Reading an antibody interface on pyridoxamine 5'-phosphate oxidase

The target is pyridoxamine 5'-phosphate oxidase from Actinomycetes: MAKMTEQEREEFLAAPHVGVLSVAGAPGRPPTSVPTFYAYEPGGEITMFTGTQRRAPKRIDLIKAAGVVTLVVQREEMPPAYVTVEAELVSVGKPTPEQMLTIARRYMPEEHAQGYVQTELGDPENIVTFFTFRPTRWFSSDTSR

The starting binder is an antibody Fv, with heavy-chain and light-chain variable domains: VH: QVQLQESGPGLVKPSETLSLTCTVSGFSVSDHRSHWVRQAPGKGLEWLGVITRKGKTYYNTPFTSRLTISVDTSKNQFSLKLSSVTAADTAVYYCAREKHSAIDHWGQGTLVTVSS VL: EIVLTQSPDFQSVTPKEKVTITCRASQSINILVHWYQQKPDQSPKLLIKHDTALQSGIPSRFSGSGSGTDFTLTINSLEAEDAATYYCQQNYKNRGTFGQGTKLEIK

Predicted complex (target, then binder):
């Protein structure tokens, strides 16, 4: 089992894997982990958005309090591989529909991406928050190497 | 304990280079972004620049031609050089650590006076 | 290049009053604002990071709010020890800036 090169791990993250976002929990609680869509280009930042209901955005508060998250992406078929990235919070705010579409298009056809974004933005009880993260530490393993 | 300590000459002549070193302990300089900030007497805080974990530097625009920030990971130190100083560069100089995108620890500051 | 403008520049306050300090960013972008307290002859101390996150050891009478271009530091029920100068700060795209500062004095 071997580490990926810097170029290989960045290219792996740039592929549209569904990631697992992990954030430190409240004291005495385990980390919060959720599947997430994201966008990334080599050398750049990680972007993602999340919706929260009832204006009680616990995950957003945890992200702001920690200032850092972990994102894990993996190859699910044999042979296994993964990339784990620790990343610092750089910005947080309202997304534009185009920012959301840029992410959604990585995972689904255009028609479905448009519908997904419309659904997220169309619910008045759903608050959508857009995050930018700067990668700081990388861990990787690729069993095929 | 996280600590940062500025050191260097407290008096610098006009036109010369101001040179300061920040010695850190309780963390590795290679794990964090490192900042220099100054404060002229009776004035507010003025951000000078930052050096990243990979050694890339970003400077406040007025200082781009005169400022150099560098790091020495073997000594766990980072440094400031400001060339062609004038009396306007008289200030308390702070080094500071960034963690999780916020400056969270500061040195005690060192006064540098630019005078003949 | 983002300019942070604080208001007010100075305020003379009575203990137990509620104090509000504002910080306005020159650009409408998704910056994160941090708040610092500096007492005379001391280094600045981080109070709040990322707009709202209160740092360990900072009294709960301090709170932060805001987003976009408008950010606020609030002191609920001012104490005498809160006499200090307060700065907002941001680091968007590796370029830091400080607000000009707000000095609070006790009447």
């Amino acid at each position: 089992m071997a580490k990926m090169t810097e170029q290989e791990r960045e290219e792996f993250l740039a592929a549209p894997h569904v990631g697992v976002l992990s954030v430190a929990g409240a004291p005495g609680r385990p980390p919060t982990s959720v599947p997430t869509f994201y966008a990334y280009e080599p050398g750049g930042e990680i972007t993602m958005f999340t919706g929260t209901q009832r204006r009680a955005p616990k995950r957003i508060d945890l992200i702001k309090a920690a200032g850092v998250v972990t994102l894990v992406v993996q190859r699910e078929e044999m042979p296994p591989a993964y990339v784990t990235v620790e990343a610092e919070l750089v910005s947080v705010g309202k997304p534009t529909p185009e920012q959301m579409l840029t992410i959604a298009r990585r995972y689904m056809p255009e028609e479905h991406a448009q519908g997904y974004v419309q659904t997220e933005l169309g619910d008045p009880e759903n608050i959508v928050t857009f995050f930018t993260f700067r990668p700081t530490r990388w861990f990787s393993s690729d069993t095929s190497r | 304990q996280v600590q940062l300590q500025e050191s260097g000459p407290g008096l610098v002549k006009p036109s010369e280079t101001l040179s300061l070193t920040c010695t850190v302990s309780g963390f590795s300089v290679s794990d964090h972004r490192s900042h220099w900030v100054r404060q002229a007497p009776g004035k507010g805080l003025e951000w000078l620049g930052v050096i990243t974990r990979k050694g890339k530097t970003y400077y406040n625009t007025p200082f781009t031609s005169r400022l150099t920030i560098s790091v020495d990971t073997s000594k766990n130190q980072f440094s400031l050089k400001l060339s062609s100083v004038t009396a306007a560069d008289t200030a308390v100089y702070y080094c500071a650590r960034e963690k999780h995108s916020a400056i969270d620890h500061w040195g005690q500051g060192t006064l540098v006076t630019v005078s003949s | 290049e983002i300019v942070l403008t604080q208001s007010p520049d100075f305020q003379s306050v009575t203990p137990k009053e509620k104090v509000t300090i504002t910080c306005r960013a020159s650009q409408s972008i998704n910056i994160l604002v941090h708040w610092y307290q500096q007492k005379p002859d001391q280094s600045p101390k981080l109070l709040i990071k990322h707009d709202t996150a209160l740092q360990s050891g900072i009294p709960s009478r301090f709170s932060g709010s805001g987003s976009g271009t408008d950010f606020t530091l609030t002191i609920n029920s001012l104490e005498a020890e809160d006499a200090a100068t307060y700065y907002c700060q941001q680091n968007y795209k590796n370029r830091g800036t400080f607000g000009q500062g707000t000095k609070l004095e006790i009447k």

Numbering runs sequentially along each chain and follows no antibody scheme. All structures and binding effects here are predicted by computation, not measured in a laboratory.

The site centers on a target strand, E88 to G93, flanked by a helix end and turn at K64 to G67 and by a strand carrying R134 and T136. The heavy chain meets the charged target residues E6, E88 and R134. The light chain covers target L89 to G93 and the helix end. Each variant is built on the current lead, initially the starting binder, and compared with it.

The first variant combines heavy-chain H100D with light-chain N30D. The predicted effect on binding is strongly detrimental. In the current lead, the histidine rests against target G67 and V68 and hydrogen-bonds to the A66 backbone, while its own backbone bonds to target E88. The asparagine lies against target V92 and G93. The variant has no reliable bound structure. An aspartate near target E88 may be repelled, but the two edits cannot be judged separately.

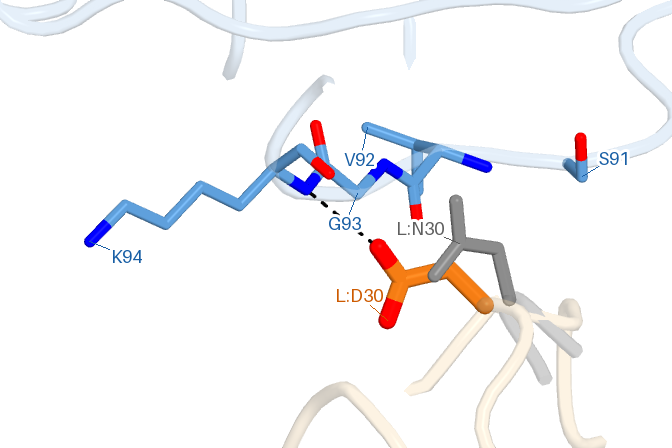
Light-chain N30D beside target S91 to K94, with the old side chain gray, the new one orange and target residues blue. These views use one predicted model apiece and draw its polar contacts as dashes; the discussion ignores those that don't recur across predictions.

Next, heavy-chain R33Y is paired with light-chain N30G. Predicted affinity falls sharply. Heavy-chain R33 lies against target R134 despite their shared positive charge. Tyrosine removes that pairing of like charges, while glycine removes the side chain that meets target V92 and G93. The variant cannot be placed on the target with confidence, and either edit could be responsible.

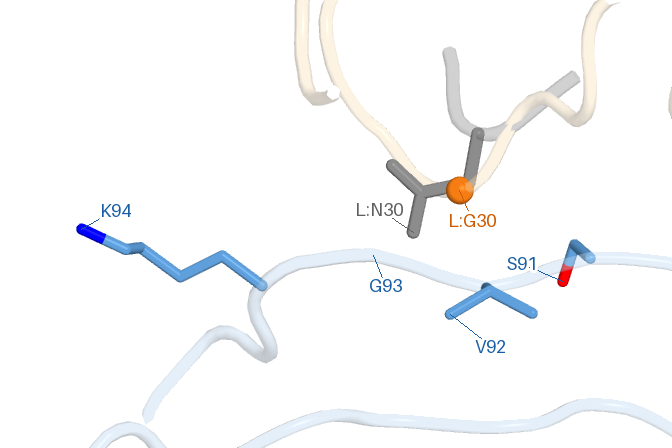
Light-chain N30G beside target S91, V92, G93 and K94.

Bearing heavy-chain K99L and light-chain Q55M, the binder is predicted to bind more strongly. Heavy-chain position 99 only grazes target E88, as lysine or leucine, and light-chain position 55 makes no lasting contact before or after. The contacts do not explain the gain. Both edits are carried forward in the current lead.

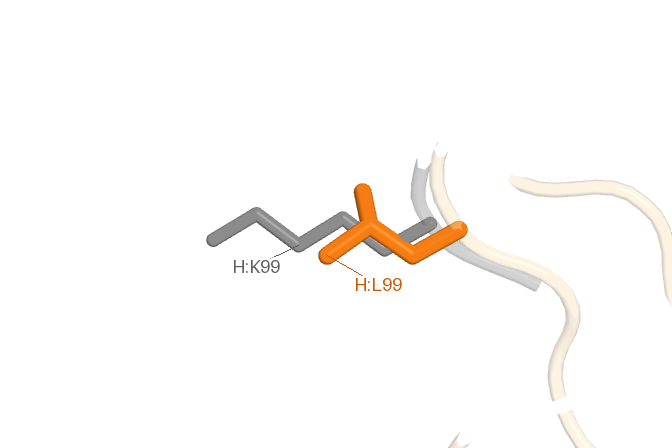
Heavy-chain K99L, with no target residue near enough to draw.

Heavy-chain A102S renders the binder stickier toward the target in the prediction, and it joins the current lead. Neither alanine nor serine steadily touches the target. The added hydroxyl might help shape CDR-H3, which presents heavy-chain H100 and S101, but that is only an inference.

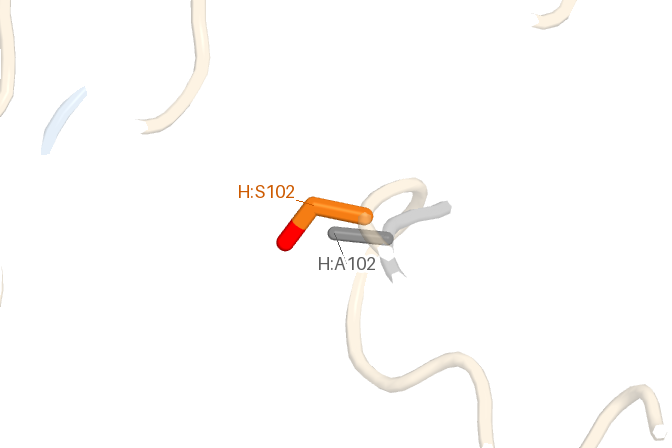
Heavy-chain A102S, with no target residue in drawing range.

The effect of heavy-chain H100R with light-chain Y92H on modelled binding is very unfavorable. In the current lead, the histidine bonds to target E88 through both side chain and backbone. Arginine stays against target G67 and V68 and bonds to the A66 backbone, but gives up both bonds to E88. Heavy-chain R33 and S101 also lose their contacts with target R134. Light-chain position 92 has no steady contact in either form, so the likelier cause is the long arginine disturbing its neighborhood.

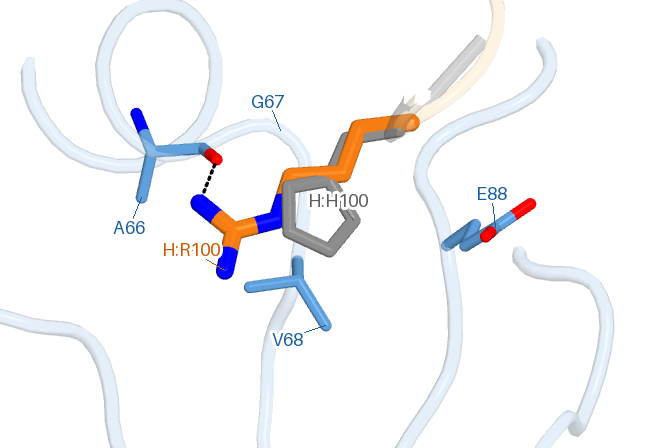
Heavy-chain H100R beside target A66, G67, V68 and E88.

After heavy-chain R53K and heavy-chain S101H, computed affinity is greatly reduced. The arginine forms a salt bridge with target E88 and leans on T136, and the serine hydrogen-bonds to the target L89 backbone and to R134. No dependable complex emerges for the variant. Lysine keeps the charge but lacks arginine's flat, branched tip, and histidine may be too large for the serine's place. Either could matter.

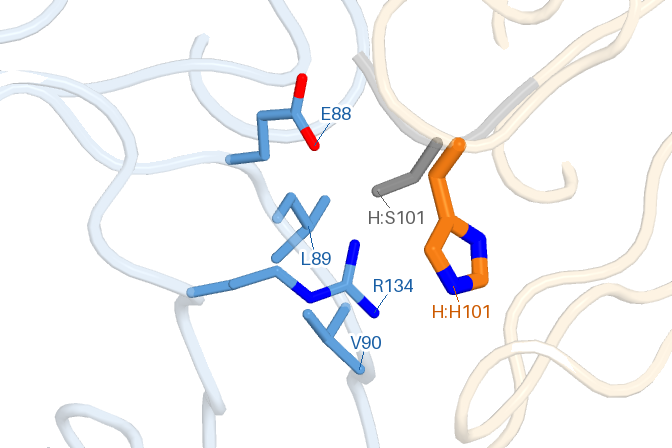
Heavy-chain S101H beside target E88, L89, V90 and R134.

Bearing heavy-chain E98K alone, the binder is expected to bind far less strongly. The glutamate forms a salt bridge with target R134, and with lysine the bound arrangement becomes uncertain. Heavy-chain R33 and R53 already put positive charge near that target arginine, so the edit probably turns a balancing attraction into further repulsion.

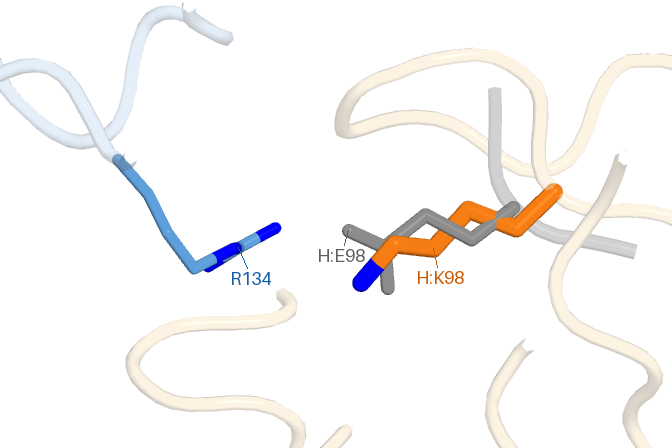
Heavy-chain E98K beside target R134.

Together, heavy-chain H100R and light-chain N30D make the modelled binder much less sticky. The histidine's contacts with target G67, V68 and E88 and the asparagine's with target V92 and G93 give way to no trustworthy structure. Each edit has now fared badly with two different partners, which casts suspicion on both without isolating either.

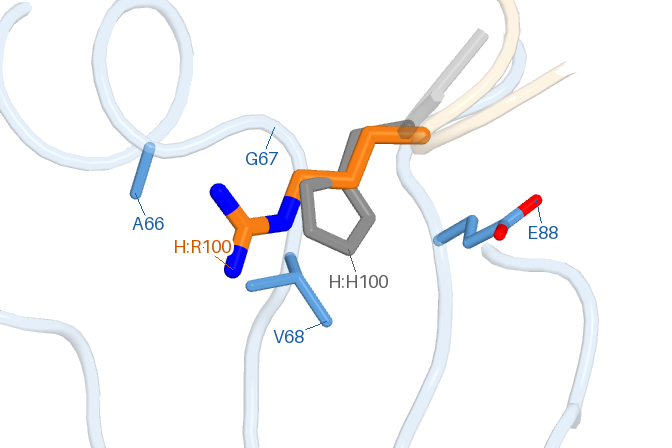
Heavy-chain H100R with target A66 to V68 and E88.

The predicted effect of light-chain T52L with light-chain N94D is severely detrimental. The original residues only brush target K64 and R134, respectively. Leucine now sits against target K64, and aspartate gains a salt bridge to target R134. Meanwhile, hydrogen bonds from heavy-chain H100 to target E88 and from heavy-chain S101 to target R134 disappear. The new contacts may come at the cost of shifting CDR-H3, so a local gain has to be weighed against the whole interface.

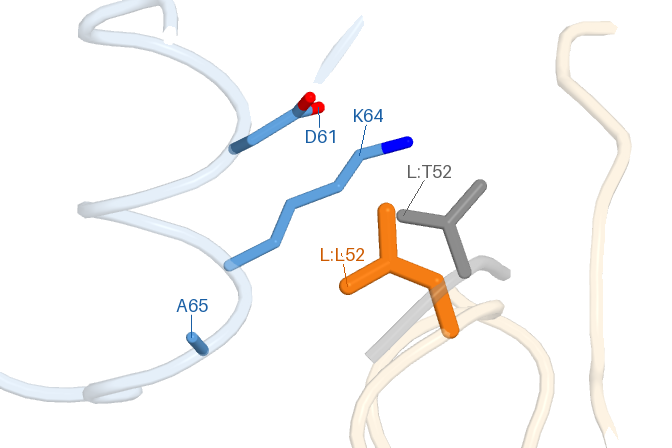
Light-chain T52L beside target D61, K64 and A65.

After light-chain T52W alone, predicted affinity drops steeply. Threonine scarcely reaches target K64, and the tryptophan variant finds no convincing placement. Read alongside the leucine variant, this suggests that large hydrophobic side chains are poorly suited to this charged end of the target helix.

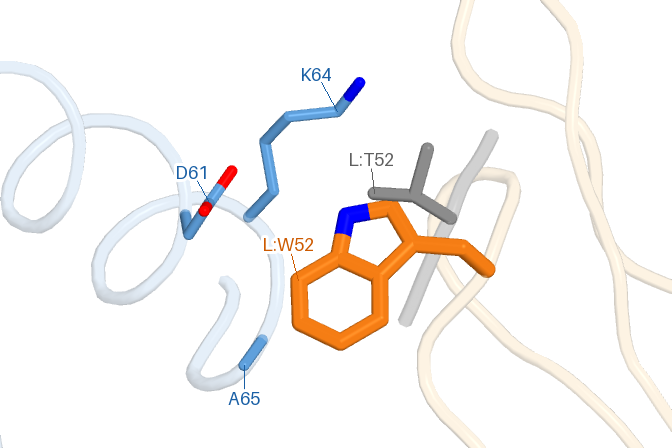
Light-chain T52W beside target D61, K64 and A65.

Carrying light-chain I29D and light-chain Y92H, the binder is predicted to bind more strongly, and this variant becomes the current lead. Neither position holds a steady target contact before or after, so direct contacts offer no explanation and neither edit can take the credit. The neighboring light-chain N30 now makes a backbone-to-backbone hydrogen bond with target V92, perhaps through a small shift in CDR-L1. The tolerance of light-chain Y92H here also points to heavy-chain H100R as the problem in their earlier pairing.

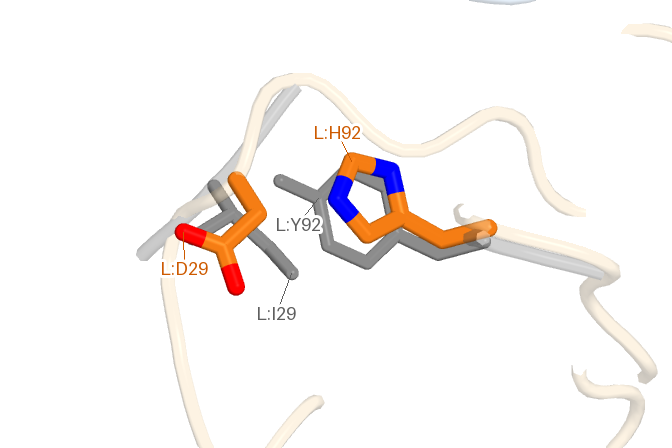
Light-chain Y92H and I29D, with no target residue near enough to draw.

Light-chain N30R and light-chain L32E render the binder far less sticky in the prediction. In the current lead, the asparagine meets target V92 and G93, and the leucine spreads across target L89 to V92. The new contacts cannot be assigned reliably. Burying charges against this uncharged stretch would plausibly be costly, because they must shed water with little in return.

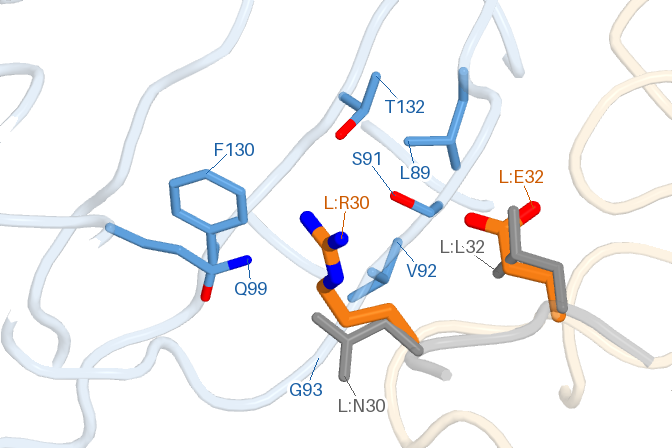
Light-chain L32E and N30R, laid onto the current lead's pose, with target residues including L89, S91, V92 and G93.

The effect of heavy-chain R33A on computed binding is detrimental. Alanine removes the like charge beside target R134, but also the packing, and makes no steady contact of its own. Elsewhere, heavy-chain K54 loses its salt bridge to target E6, and heavy-chain E98 is no longer close to target E88. The arginine's packing and positioning appear to be worth more than its repulsion costs.

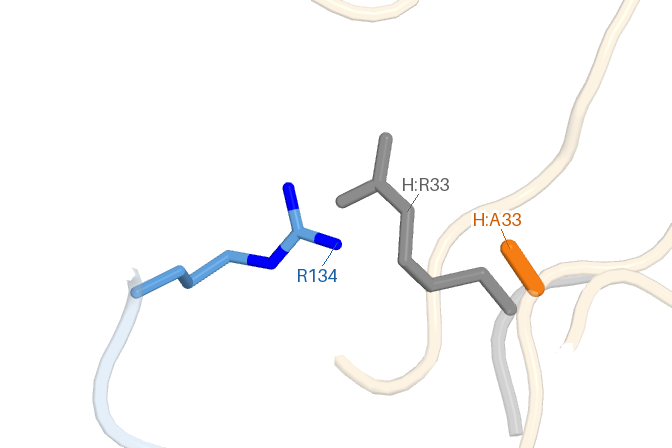
Heavy-chain R33A beside target R134.

Predicted affinity after light-chain N30W is reduced. Tryptophan keeps contact with target G93 and reaches K94, Q99 and F130, but loses the asparagine's packing and backbone hydrogen bond with target V92. A close fit to the strand seems to matter more here than a wider reach.

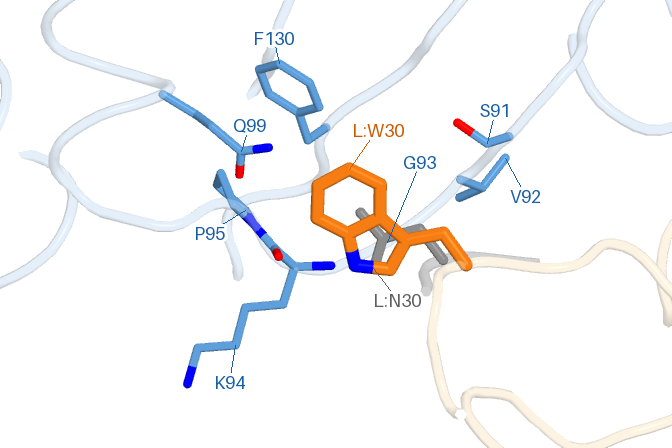
Light-chain N30W beside target S91 to P95, Q99 and F130.

With heavy-chain R33Y and light-chain N30D, the binder is expected to bind much more weakly. The edits replace the arginine against target R134 and the asparagine against target V92 and G93, and no credible bound structure results. Single edits have shown both positions to be sensitive, so both may contribute.

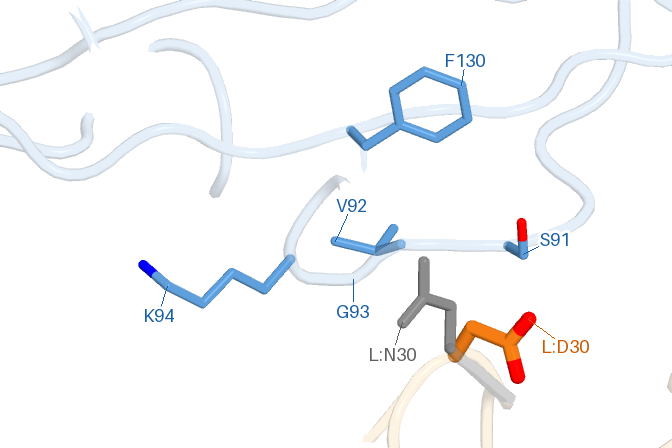
Light-chain N30D beside target S91 to K94 and F130.

Light-chain K49D with light-chain N94G leaves the modelled binder far less sticky. The lysine, a framework residue, hydrogen-bonds to the target A65 backbone, whereas the asparagine only skims target R134. The variant's position on the target is unresolved. Exposed carbonyls at a helix end generally suit a positive hydrogen-bond donor better than an aspartate, although added flexibility from glycine could also play a part.

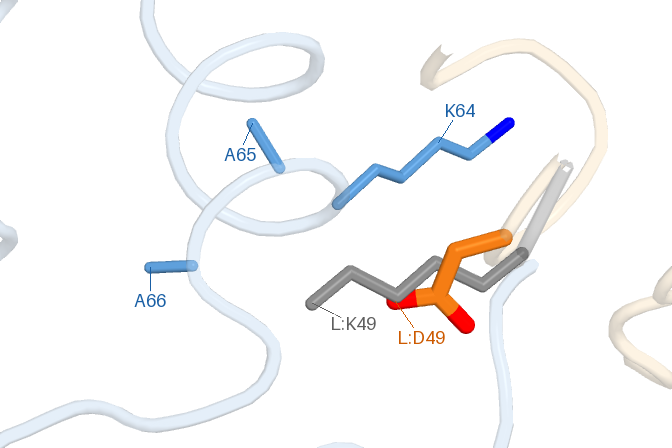
Light-chain K49D, laid onto the current lead's pose, beside target K64, A65 and A66.

The best design overall carries heavy-chain K99L and A102S with light-chain I29D, Q55M and Y92H: VH: QVQLQESGPGLVKPSETLSLTCTVSGFSVSDHRSHWVRQAPGKGLEWLGVITRKGKTYYNTPFTSRLTISVDTSKNQFSLKLSSVTAADTAVYYCARELHSSIDHWGQGTLVTVSS VL: EIVLTQSPDFQSVTPKEKVTITCRASQSDNILVHWYQQKPDQSPKLLIKHDTALMSGIPSRFSGSGSGTDFTLTINSLEAEDAATYYCQQNHKNRGTFGQGTKLEIK

Its interface is modelled with confidence, and its predicted binding is far better than that of the starting binder, although none of the edited residues steadily contacts the target. It lacks the side-chain hydrogen bonds from heavy-chain H100 to target E88 and from heavy-chain S101 to target R134, so their loss is at most a partial explanation for earlier setbacks.

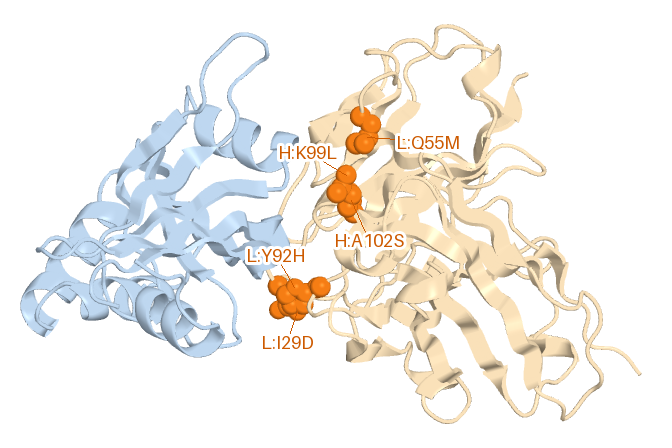
The whole final complex, with the target pale blue, the binder pale orange and side chains that differ from the start as orange spheres.

Around target E88 and R134, the predictions favor a mixture of charges: acidic heavy-chain E98 for target R134, basic heavy-chain R53 for target E88, and the long heavy-chain R33 lying against target R134. Heavy-chain K54 adds a salt bridge to target E6. Heavy-chain H100 fits a compact ring against target G67 and V68, while the small, polar heavy-chain S101 bonds to the target L89 backbone.

Along the target strand, the favored design keeps the small, neutral light-chain N30 and the hydrophobic light-chain L32. At the helix end, light-chain K49 and H50 hydrogen-bond to the target backbone, light-chain D51 pairs with target K64, and light-chain A53 rests on target A65. The predictions argue against reversing the charge at heavy-chain 98, trimming heavy-chain 33, or adding bulk at light-chain 30 and 52. Less directly, paired edits warn against charged replacements at heavy-chain 100 or light-chain 30 and 32, and against an acid at light-chain 49. They favor preserving the contact residues and refining the loop positions beside them.